The target was a carrier domain-containing protein from Saccharothrix.

Target sequence: MGTTPSPAELAGLISRCTGVAVTDRQLADPTTTFSDLGIDSLGLMGVLAELKRSHGVHRDVEMNTEHTPRELLAVLGQEVAR

Starting antibody Fv, with heavy and light chains each numbered sequentially: VH: EVQLVESGGGLVQPGGSLRLSCAASGYTIETYFNNWVRQAPGKGLEWVGMIQDDYGILRYNQKFKDRFTISVDKSKNTLYLQMNSLRAEDTAVYYCARSMADYNPFIFAYWGQGTLVTVSS VL: DIQMTQSPSSLSASVGDRVTITCRASKTVYSELAWYQQKPGKAPKLLIYSASTLQSGVPSRFSGSGSGTDFTLTISSLQPEDFATYYCQQYYSNSPTFGQGTKVEIK

A model of the two together, with the target as the first chain:
């Protein structure tokens, strides 16, 4: 079973995967994009791959740097339709 | 199964207001991305806006200049579109749509049947 | 906003024909493109997402291809039930936009 990371866990994961220092406070703003944080497409791909490994996310999430980390949290927190 | 049913459409005069409802079943409306999409008679599709209520995410097509407001009432499992200062060009069938789970906010996998709004003198 | 331009605006074809509809984006949308079918008086139905991934329950005669700015929906052998208007839609940006539609009529 996959689990939804907390904002603090996601911030830490982003920081480790991309080298961009990100805090959970920066993720609270639903309008701040990955691009606004200085995360490029390759960095985001690494974040998504690590979420698959570390949090049991078994679904293919289709996000890009124009999306926000808060949107990513929301996608991960959705109930799976039967 | 996922089902969406729009209601509240009808005839309204220019400058008037109307609230559309979208009753959802088969899923918890506040946990998913829900969208409004409209279609003027004989015309194509136009995205109006989106809400993900649990995470406080709201996005609107800027074309509407803050005339439209999207909200959720989770006790009724219902999505709303409040439309103010209506114009003739707002005449359309309004659809609610739920995004594909676990993919992207804007892949519209489930649709209601639509409700017609006519803005006319 | 990213503009999506479809062509042709309409076409007529016979049952069994191969039909091709194109969609061009004003900026790259990579592969974040969906195709919808809409029959008269009905809501749109998702056919394809991620440019080429067929939605569950959609007949295999439908296929999608392309990336970047140029995309194609193909119906390999047109059936009478395929009379409809088809729309492409980008979901790369945070303001999704649709093409103007292509009406397919069966002769």
């Amino acid at each position: 079973m996959g689990t939804t990371p907390s904002p603090a866990e996601l911030a830490g994961l982003i920081s480790r995967c991309t080298g961009v220092a990100v805090t959970d406070r920066q993720l609270a703003d639903p309008t701040t994009t990955f691009s606004d944080l200085g995360i490029d497409s390759l960095g985001l791909m690494g974040v998504l791959a690590e979420l698959k490994r570390s949090h049991g996310v078994h679904r293919d999430v289709e996000m890009n740097t124009e999306h926000t980390p808060r949107e990513l949290l929301a996608v991960l927190g959705q109930e799976v339709a039967r | 199964e996922v089902q969406l049913v729009e209601s509240g459409g009808g005839l309204v005069q220019p400058g008037g207001s109307l609230r559309l409802s979208c009753a959802a079943s088969g899923y918890t409306i506040e946990t998913y991305f829900n969208n409004w999409v409209r279609q003027a008679p004989g015309k194509g599709l136009e995205w109006v806006g989106m809400i993900q209520d649990d995470y406080g995410i709201l996005r609107y097509n800027q074309k509407f200049k803050d005339r439209f407001t999207i909200s959720v009432d989770k006790s009724k499992n219902t999505l709303y579109l409040q439309m103010n200062s209506l114009r003739a060009e707002d005449t359309a069938v309004y659809y609610c749509a739920r995004s594909m789970a676990d993919y992207n906010p804007f892949i519209f996998a489930y649709w209601g049947q639509g409700t017609l709004v006519t803005v006319s003198s | 906003d990213i503009q999506m331009t479809q062509s042709p605006s309409s076409l007529s074809a016979s049952v069994g024909d191969r039909v091709t509809i194109t969609c061009r984006a004003s900026k790259t949308v990579y592969s974040e493109l969906a195709w919808y079918q809409q029959k008269p008086g009905k809501a749109p139905k998702l056919l394809i997402y991620s440019a080429s991934t067929l939605q569950s329950g959609v007949p295999s005669r439908f296929s999608g291809s392309g990336s970047g700015t140029d995309f194609t929906l193909t119906i390999s052998s047109l059936q009478p039930e395929d009379f409809a208007t088809y729309y492409c839609q980008q979901y790369y940006s945070n303001s999704p936009t649709f093409g103007q539609g292509t009406k397919v009529e069966i002769k």

All structures and effects described here were obtained by computation, and none was measured experimentally.

## Mutant 1: heavy 55 and 103

The mutations heavy Y55E and Y103M were together predicted to be damaging. In the starting design, heavy Tyr55 in CDR-H2 lay against the target's helical residues Arg70, Leu73 and Ala74, with hydrogen bonds to Arg70 and the Leu73 backbone. Heavy Tyr103 in CDR-H3 rested on the target's loop residues Asp60 and Glu62. The mutant could not be placed reliably on the target, so its contacts were unknown. Loss of aromatic surface at either position may have contributed.

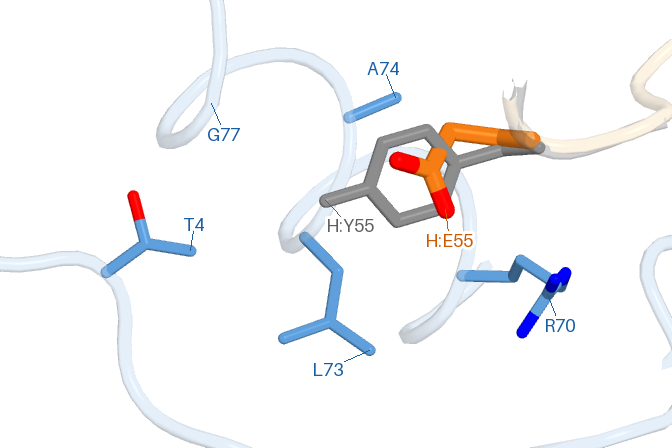
Heavy Y55E is overlaid on the earlier pose near target Arg70, Leu73 and Ala74, with the old side chain in gray, the new one in orange and target residues in blue. Only one of the repeated predictions is pictured each time, with dashes for its possible hydrogen bonds; the text follows the consensus of the predictions, so the two can differ.

## Mutant 2: heavy 101 and 102, light 92

With heavy A101T, heavy D102S and light Y92H, predicted affinity fell relative to the starting design. Heavy Ala101 had only grazed target Gln78 and Glu79, whereas heavy Asp102 had formed a salt bridge with target Arg59. Light Tyr92 had covered target Asn64 and Glu66 and hydrogen-bonded to Asn64 through its backbone. Serine lacks the charge for that salt bridge and histidine offers a smaller ring, but no dependable pose emerged to show whether either mattered.

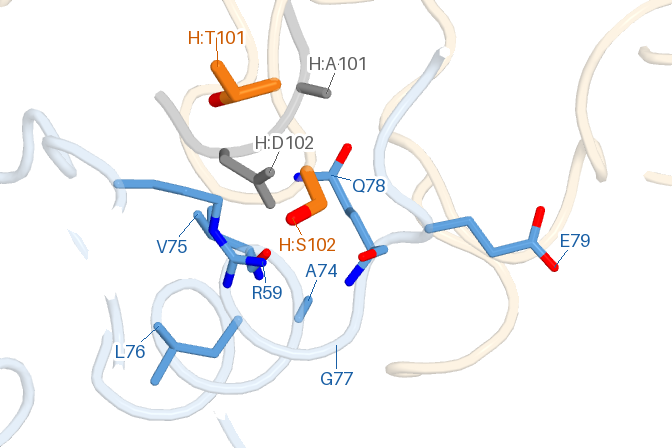
Heavy D102S and A101T are overlaid on the earlier pose near target Arg59, Gln78 and Glu79.

## Mutant 3: heavy 55, light 91 and 92

Heavy Y55F, light Y91K and light Y92N gave a mutant predicted to bind more weakly than the starting design. Its position on the target was uncertain. Phenylalanine retained the ring at heavy 55, while the light chain gave up the rings of Tyr91, which had packed against and hydrogen-bonded to target Glu62, and Tyr92, which had covered target Asn64 and Glu66. The result therefore did not establish whether the heavy Tyr55 hydroxyl was needed.

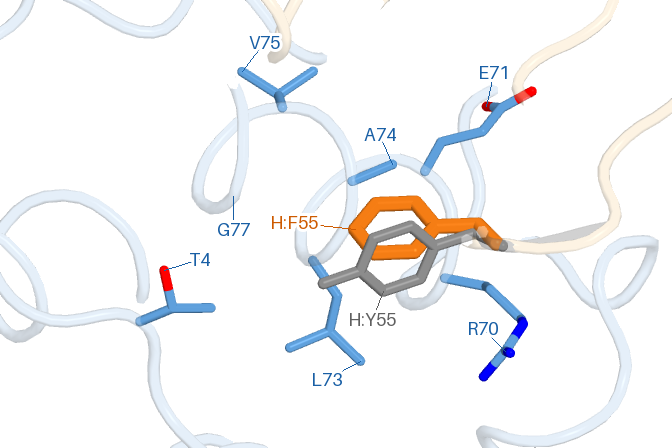
Heavy Y55F is overlaid on the earlier pose beside target Arg70, Leu73 and Ala74.

## Mutant 4: heavy 102 and 103, light 31

After heavy D102G, heavy Y103K and light S31N, the modelled interface improved. Heavy Gly102 gave up the salt bridge with target Arg59, but its backbone hydrogen-bonded to target Gln78 and the Glu62 backbone. Heavy Lys103 still lay against target Glu62 and bonded to the Asp60 backbone. Heavy Asn104 now reached the Glu62 backbone through its own main chain, while light Tyr91 lost contact with that residue. Light Ser31 had scarcely reached the target, and asparagine made no stable contact.

Glycine's flexibility may have eased backbone pairing, and exchanging a negative charge for a positive one in CDR-H3 plausibly suited this acidic target loop. Although their contributions could not be separated, all three mutations were carried forward in the best design so far.

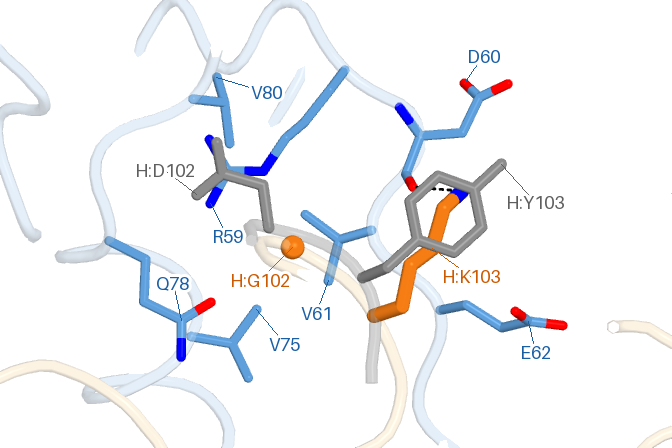
Heavy D102G and Y103K are shown with target Arg59, Asp60, Glu62 and Gln78.

## Mutant 5: heavy 55 and 57, light 92

The combination of heavy Y55H, heavy I57L and light Y92I was predicted to be severely damaging compared with mutant 4. Heavy Tyr55 and Ile57 had together covered target Arg70, Glu71, Leu73 and Ala74, and light Tyr92 had rested on target Asn64 and Glu66. No reliable pose was found. Smaller or differently branched side chains may have fitted these surfaces poorly, but no single mutation could be held responsible.

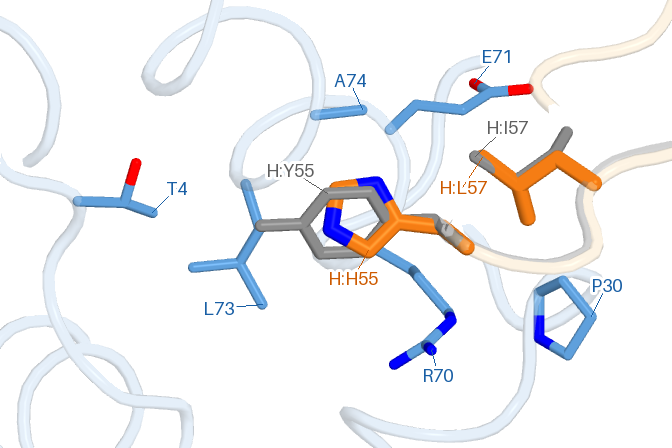
Heavy Y55H and I57L are overlaid on the earlier pose near target Arg70, Glu71, Leu73 and Ala74.

## Mutant 6: heavy 55

Heavy Y55R alone caused predicted affinity to fall sharply. Tyrosine had spread its ring over target Arg70, Leu73 and Ala74, whereas the arginine mutant had no well-defined binding position. A flexible, charged side chain was probably a poor substitute on this partly nonpolar patch, and repulsion from target Arg70 may have added to the cost.

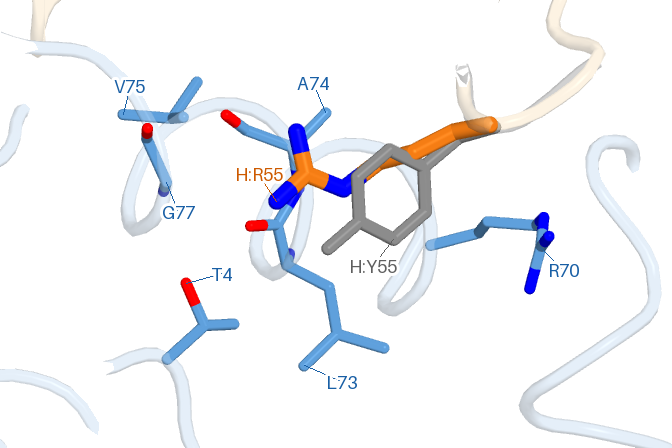
Heavy Y55R is overlaid on the earlier pose next to target Arg70, Leu73 and Ala74.

## Mutant 7: heavy 33 and 52

When heavy F33Y was combined with heavy Q52V, the modelled interface deteriorated relative to mutant 4. Heavy Tyr33 preserved the phenylalanine's packing on target Glu71, Ala74 and Val75 and added a hydrogen bond to the Glu71 backbone. Heavy Val52, shorter than glutamine, only brushed target Ala74. Elsewhere, the CDR-H3 hydrogen bonds rearranged and light Tyr92 lost its packing on target Glu66. The added bond may not have repaid the cost of burying a hydroxyl or loosening the packing.

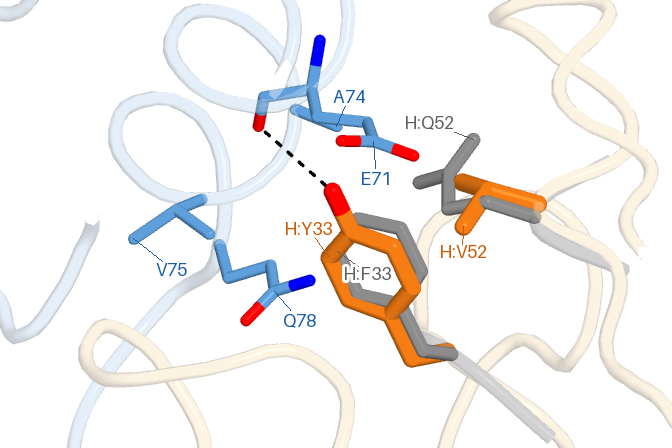
Heavy F33Y and Q52V are shown with target Glu71, Ala74, Val75 and Gln78.

## Mutant 8: heavy 55

The single mutation heavy Y55I was predicted to make binding much weaker than in mutant 4. No trustworthy pose replaced the one in which tyrosine covered target Arg70, Leu73 and Ala74. Since isoleucine is nonpolar, hydrophobicity alone appeared insufficient. Taken with the arginine result, this suggested a need for tyrosine's broad, flat shape, and possibly its hydroxyl.

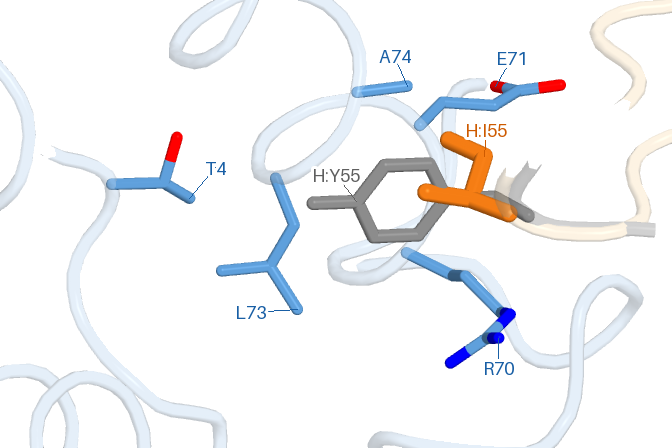
Heavy Y55I is overlaid on the earlier pose against target Arg70, Leu73 and Ala74.

## Mutant 9: heavy 59 and 101

For heavy R59K with heavy A101G, the modelled interface deteriorated markedly. Heavy Arg59 had formed a salt bridge with target Glu71, and heavy Ala101 had lightly touched target Arg59, Gln78 and Glu79. Lysine keeps the charge but lacks arginine's reach and planar hydrogen-bonding group, while another glycine beside heavy Gly102 could have made CDR-H3 too mobile. The mutant's pose was too uncertain to distinguish these possibilities.

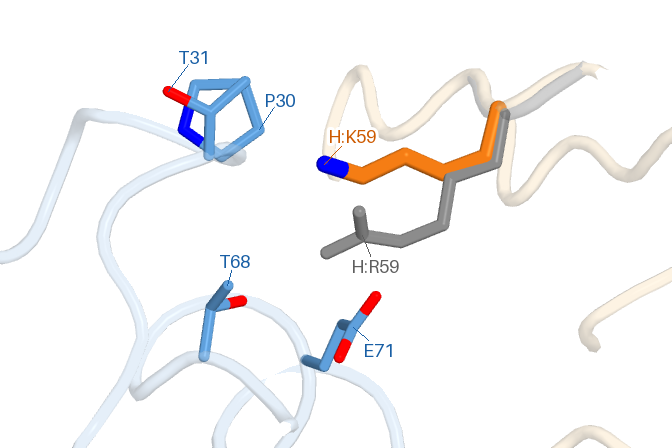
Heavy R59K is overlaid on the earlier pose near target Pro30, Thr68 and Glu71.

## Mutant 10: heavy 106 and 107

Heavy F106Y and I107L were jointly predicted to be advantageous over mutant 4. Heavy Tyr106 only skimmed target His67, as phenylalanine had, and neither side chain at heavy 107 made a lasting target contact. Heavy Arg59 gained a hydrogen bond to the target Pro30 backbone, while light Ser50 lost its bond to target Glu62. These contacts did not readily explain the gain, which may have come from the shape of CDR-H3. Both mutations were retained in the best design so far.

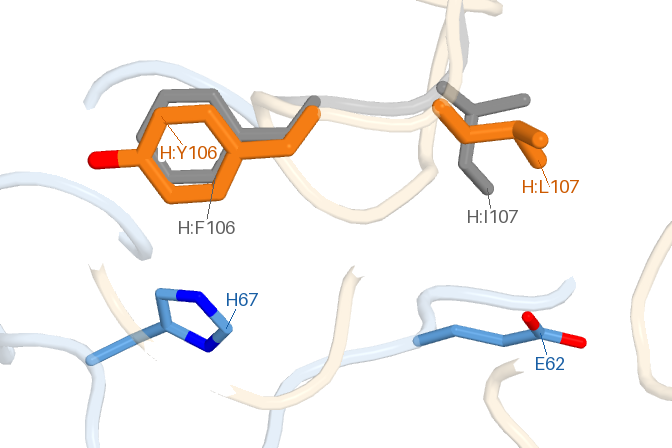
Heavy F106Y and I107L are shown with target Glu62 and His67.

## Mutant 11: heavy 105

With heavy P105L, predicted affinity rose substantially above that of mutant 10. Proline had packed against target His67, and leucine kept that contact while extending to target Glu71. Heavy Phe33 shifted from target Glu71 to Gln78, and heavy Arg59 released target Pro30. Main-chain pairing with target Glu62 passed from heavy Gly102 to Lys103, and heavy Asn104 also bonded to the Glu62 backbone.

The longer nonpolar side chain probably filled space between the target's loop and helix, and removing proline's constraint may have helped CDR-H3 settle. This mutant became the best design so far.

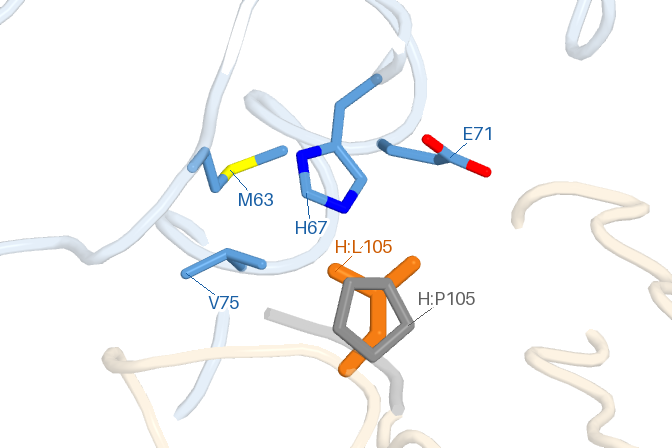
Heavy P105L is shown with target Met63, His67, Glu71 and Val75.

## Mutant 12: heavy 52 and 108, light 94

Heavy Q52N, heavy F108L and light N94T were predicted to be tolerated, with little change from mutant 11. Heavy Asn52 only grazed target Ala74 and Gln78, where glutamine had packed on Ala74, and heavy 108 stayed without a stable contact. Light Asn94 had hydrogen-bonded to target His67 and the Glu66 backbone, whereas threonine simply packed against both. New interactions may have compensated, as heavy Arg59 bonded to the target Glu66 backbone and heavy Lys103 formed a salt bridge with target Glu62. The mutations were not kept.

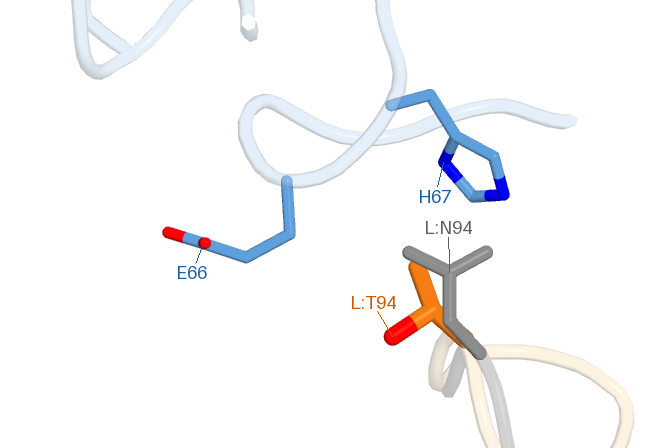
Light N94T is shown beside target Glu66 and His67.

## Mutant 13: heavy 104

Heavy N104S left predicted affinity essentially unchanged. The shorter serine lost asparagine's hydrogen bond to the target Glu62 backbone, and heavy Leu105 no longer packed on target His67. Target Glu62 gained a salt bridge with heavy Lys103 but also came close to the like charge of light Glu32. These effects appeared to balance, and mutant 11 remained the best design so far.

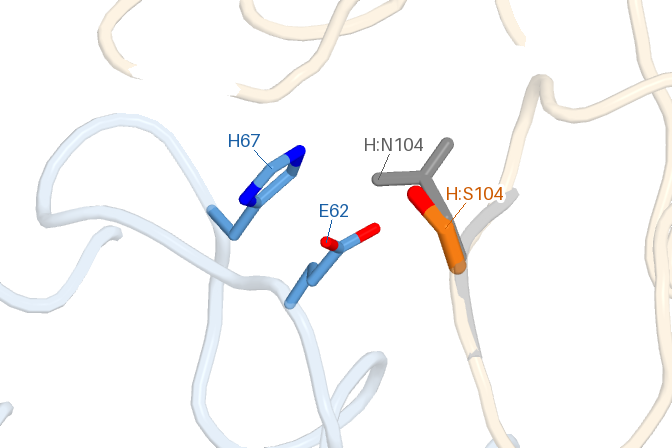
Heavy N104S is shown near target Glu62 and His67.

## Mutant 14: heavy 52 and 104

Pairing heavy Q52N with heavy N104S neither improved nor worsened the modelled interface appreciably. Heavy Asn52 made only marginal contact with target Ala74 and Gln78, and heavy Ser104 again lost the bond to the target Glu62 backbone. Both the heavy Lys103 salt bridge and the close approach of light Glu32 to target Glu62 recurred. Comparison with mutant 13 suggested that shortening heavy Gln52 to asparagine cost little. Neither mutation was adopted.

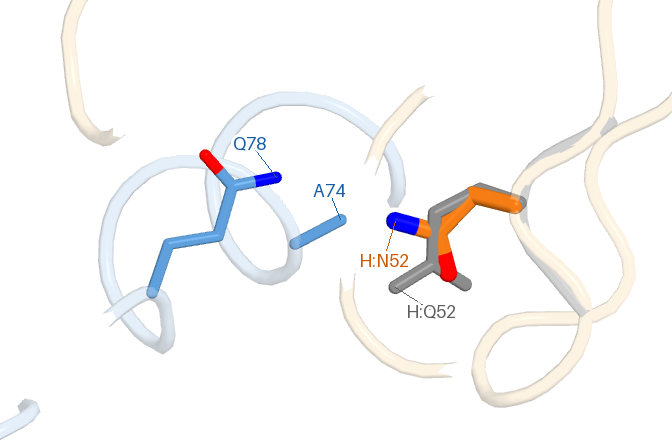
Heavy Q52N is shown with target Ala74 and Gln78.

## Mutant 15: heavy 32, 102 and 110

The mutant carrying heavy Y32W, G102A and Y110W was predicted to bind more weakly than mutant 11. Heavy Trp32 still packed on target Gln78 but lacked tyrosine's hydrogen bond to the Glu79 backbone. Heavy Ala102 lost glycine's bond to target Gln78, instead packing on target Arg59 and pairing with the Glu62 backbone. Heavy 110 made no stable contact before or after.

Heavy Lys103 exchanged its packing and hydrogen bonds at target Asp60 and Glu62 for a salt bridge with Glu62. New bonds from heavy Arg59 to target Pro30 and from light Glu32 to target Asn64 apparently did not make up the losses. The alanine methyl may have displaced the loop, although it was not tested alone.

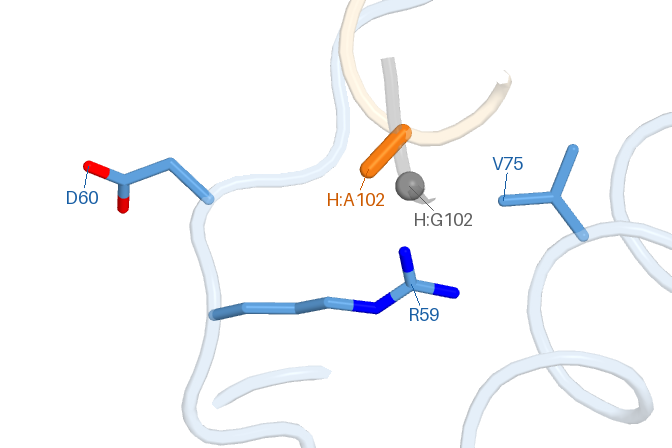
Heavy G102A is shown near target Arg59, Asp60 and Val75, with the earlier binder overlaid on the new pose.

## Final design and target preferences

Mutant 11 was the best design overall, carrying heavy D102G, Y103K, P105L, F106Y and I107L and light S31N. Its interface was confidently modelled, and it was predicted to bind much more tightly than the starting design.

Final sequence: VH: EVQLVESGGGLVQPGGSLRLSCAASGYTIETYFNNWVRQAPGKGLEWVGMIQDDYGILRYNQKFKDRFTISVDKSKNTLYLQMNSLRAEDTAVYYCARSMAGKNLYLFAYWGQGTLVTVSS VL: DIQMTQSPSSLSASVGDRVTITCRASKTVYNELAWYQQKPGKAPKLLIYSASTLQSGVPSRFSGSGSGTDFTLTISSLQPEDFATYYCQQYYSNSPTFGQGTKVEIK

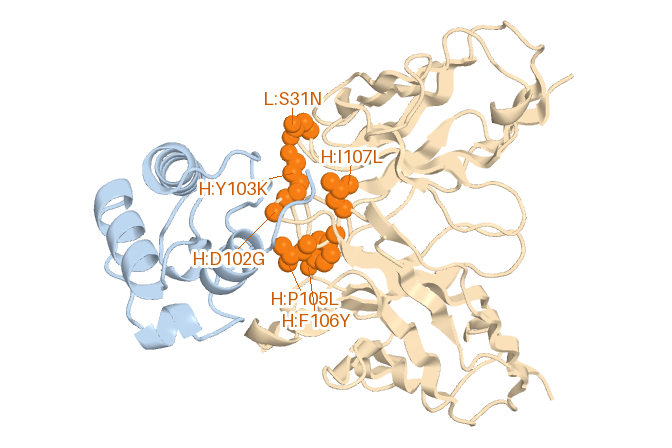
The whole final complex is shown with the target in pale blue, the binder in pale orange and the side chains that differ from the start as orange spheres.

Against the target's helical surface from Arg70 to Val75, the predictions favored broad aromatic and nonpolar side chains. The clearest evidence supported tyrosine at heavy 55, over target Arg70, Leu73 and Ala74, and leucine at heavy 105, between target His67 and Glu71. Heavy Phe33 and Ile57 completed this packing, heavy Arg59 paired with target Glu71, and heavy Tyr32 engaged target Gln78 and Glu79.

Along the acidic target loop from Asp60 to His67, the predictions favored backbone hydrogen bonding, with a flexible glycine at heavy 102 and a positive lysine at heavy 103, although these were introduced together. Light Ser50, Tyr91, Tyr92 and Asn94 supplied further hydrogen bonds to this loop. Heavy 52, heavy 104 and light 94 accepted small polar substitutes without predicted gain.

The predictions argued most directly against arginine or isoleucine at heavy 55. On weaker evidence from combined mutations, they also disfavored replacing light Tyr92, heavy Arg59 or heavy Tyr32, or enlarging heavy Gly102. An extra hydrogen bond or salt bridge did not reliably raise predicted affinity when nearby packing or backbone bonds were lost.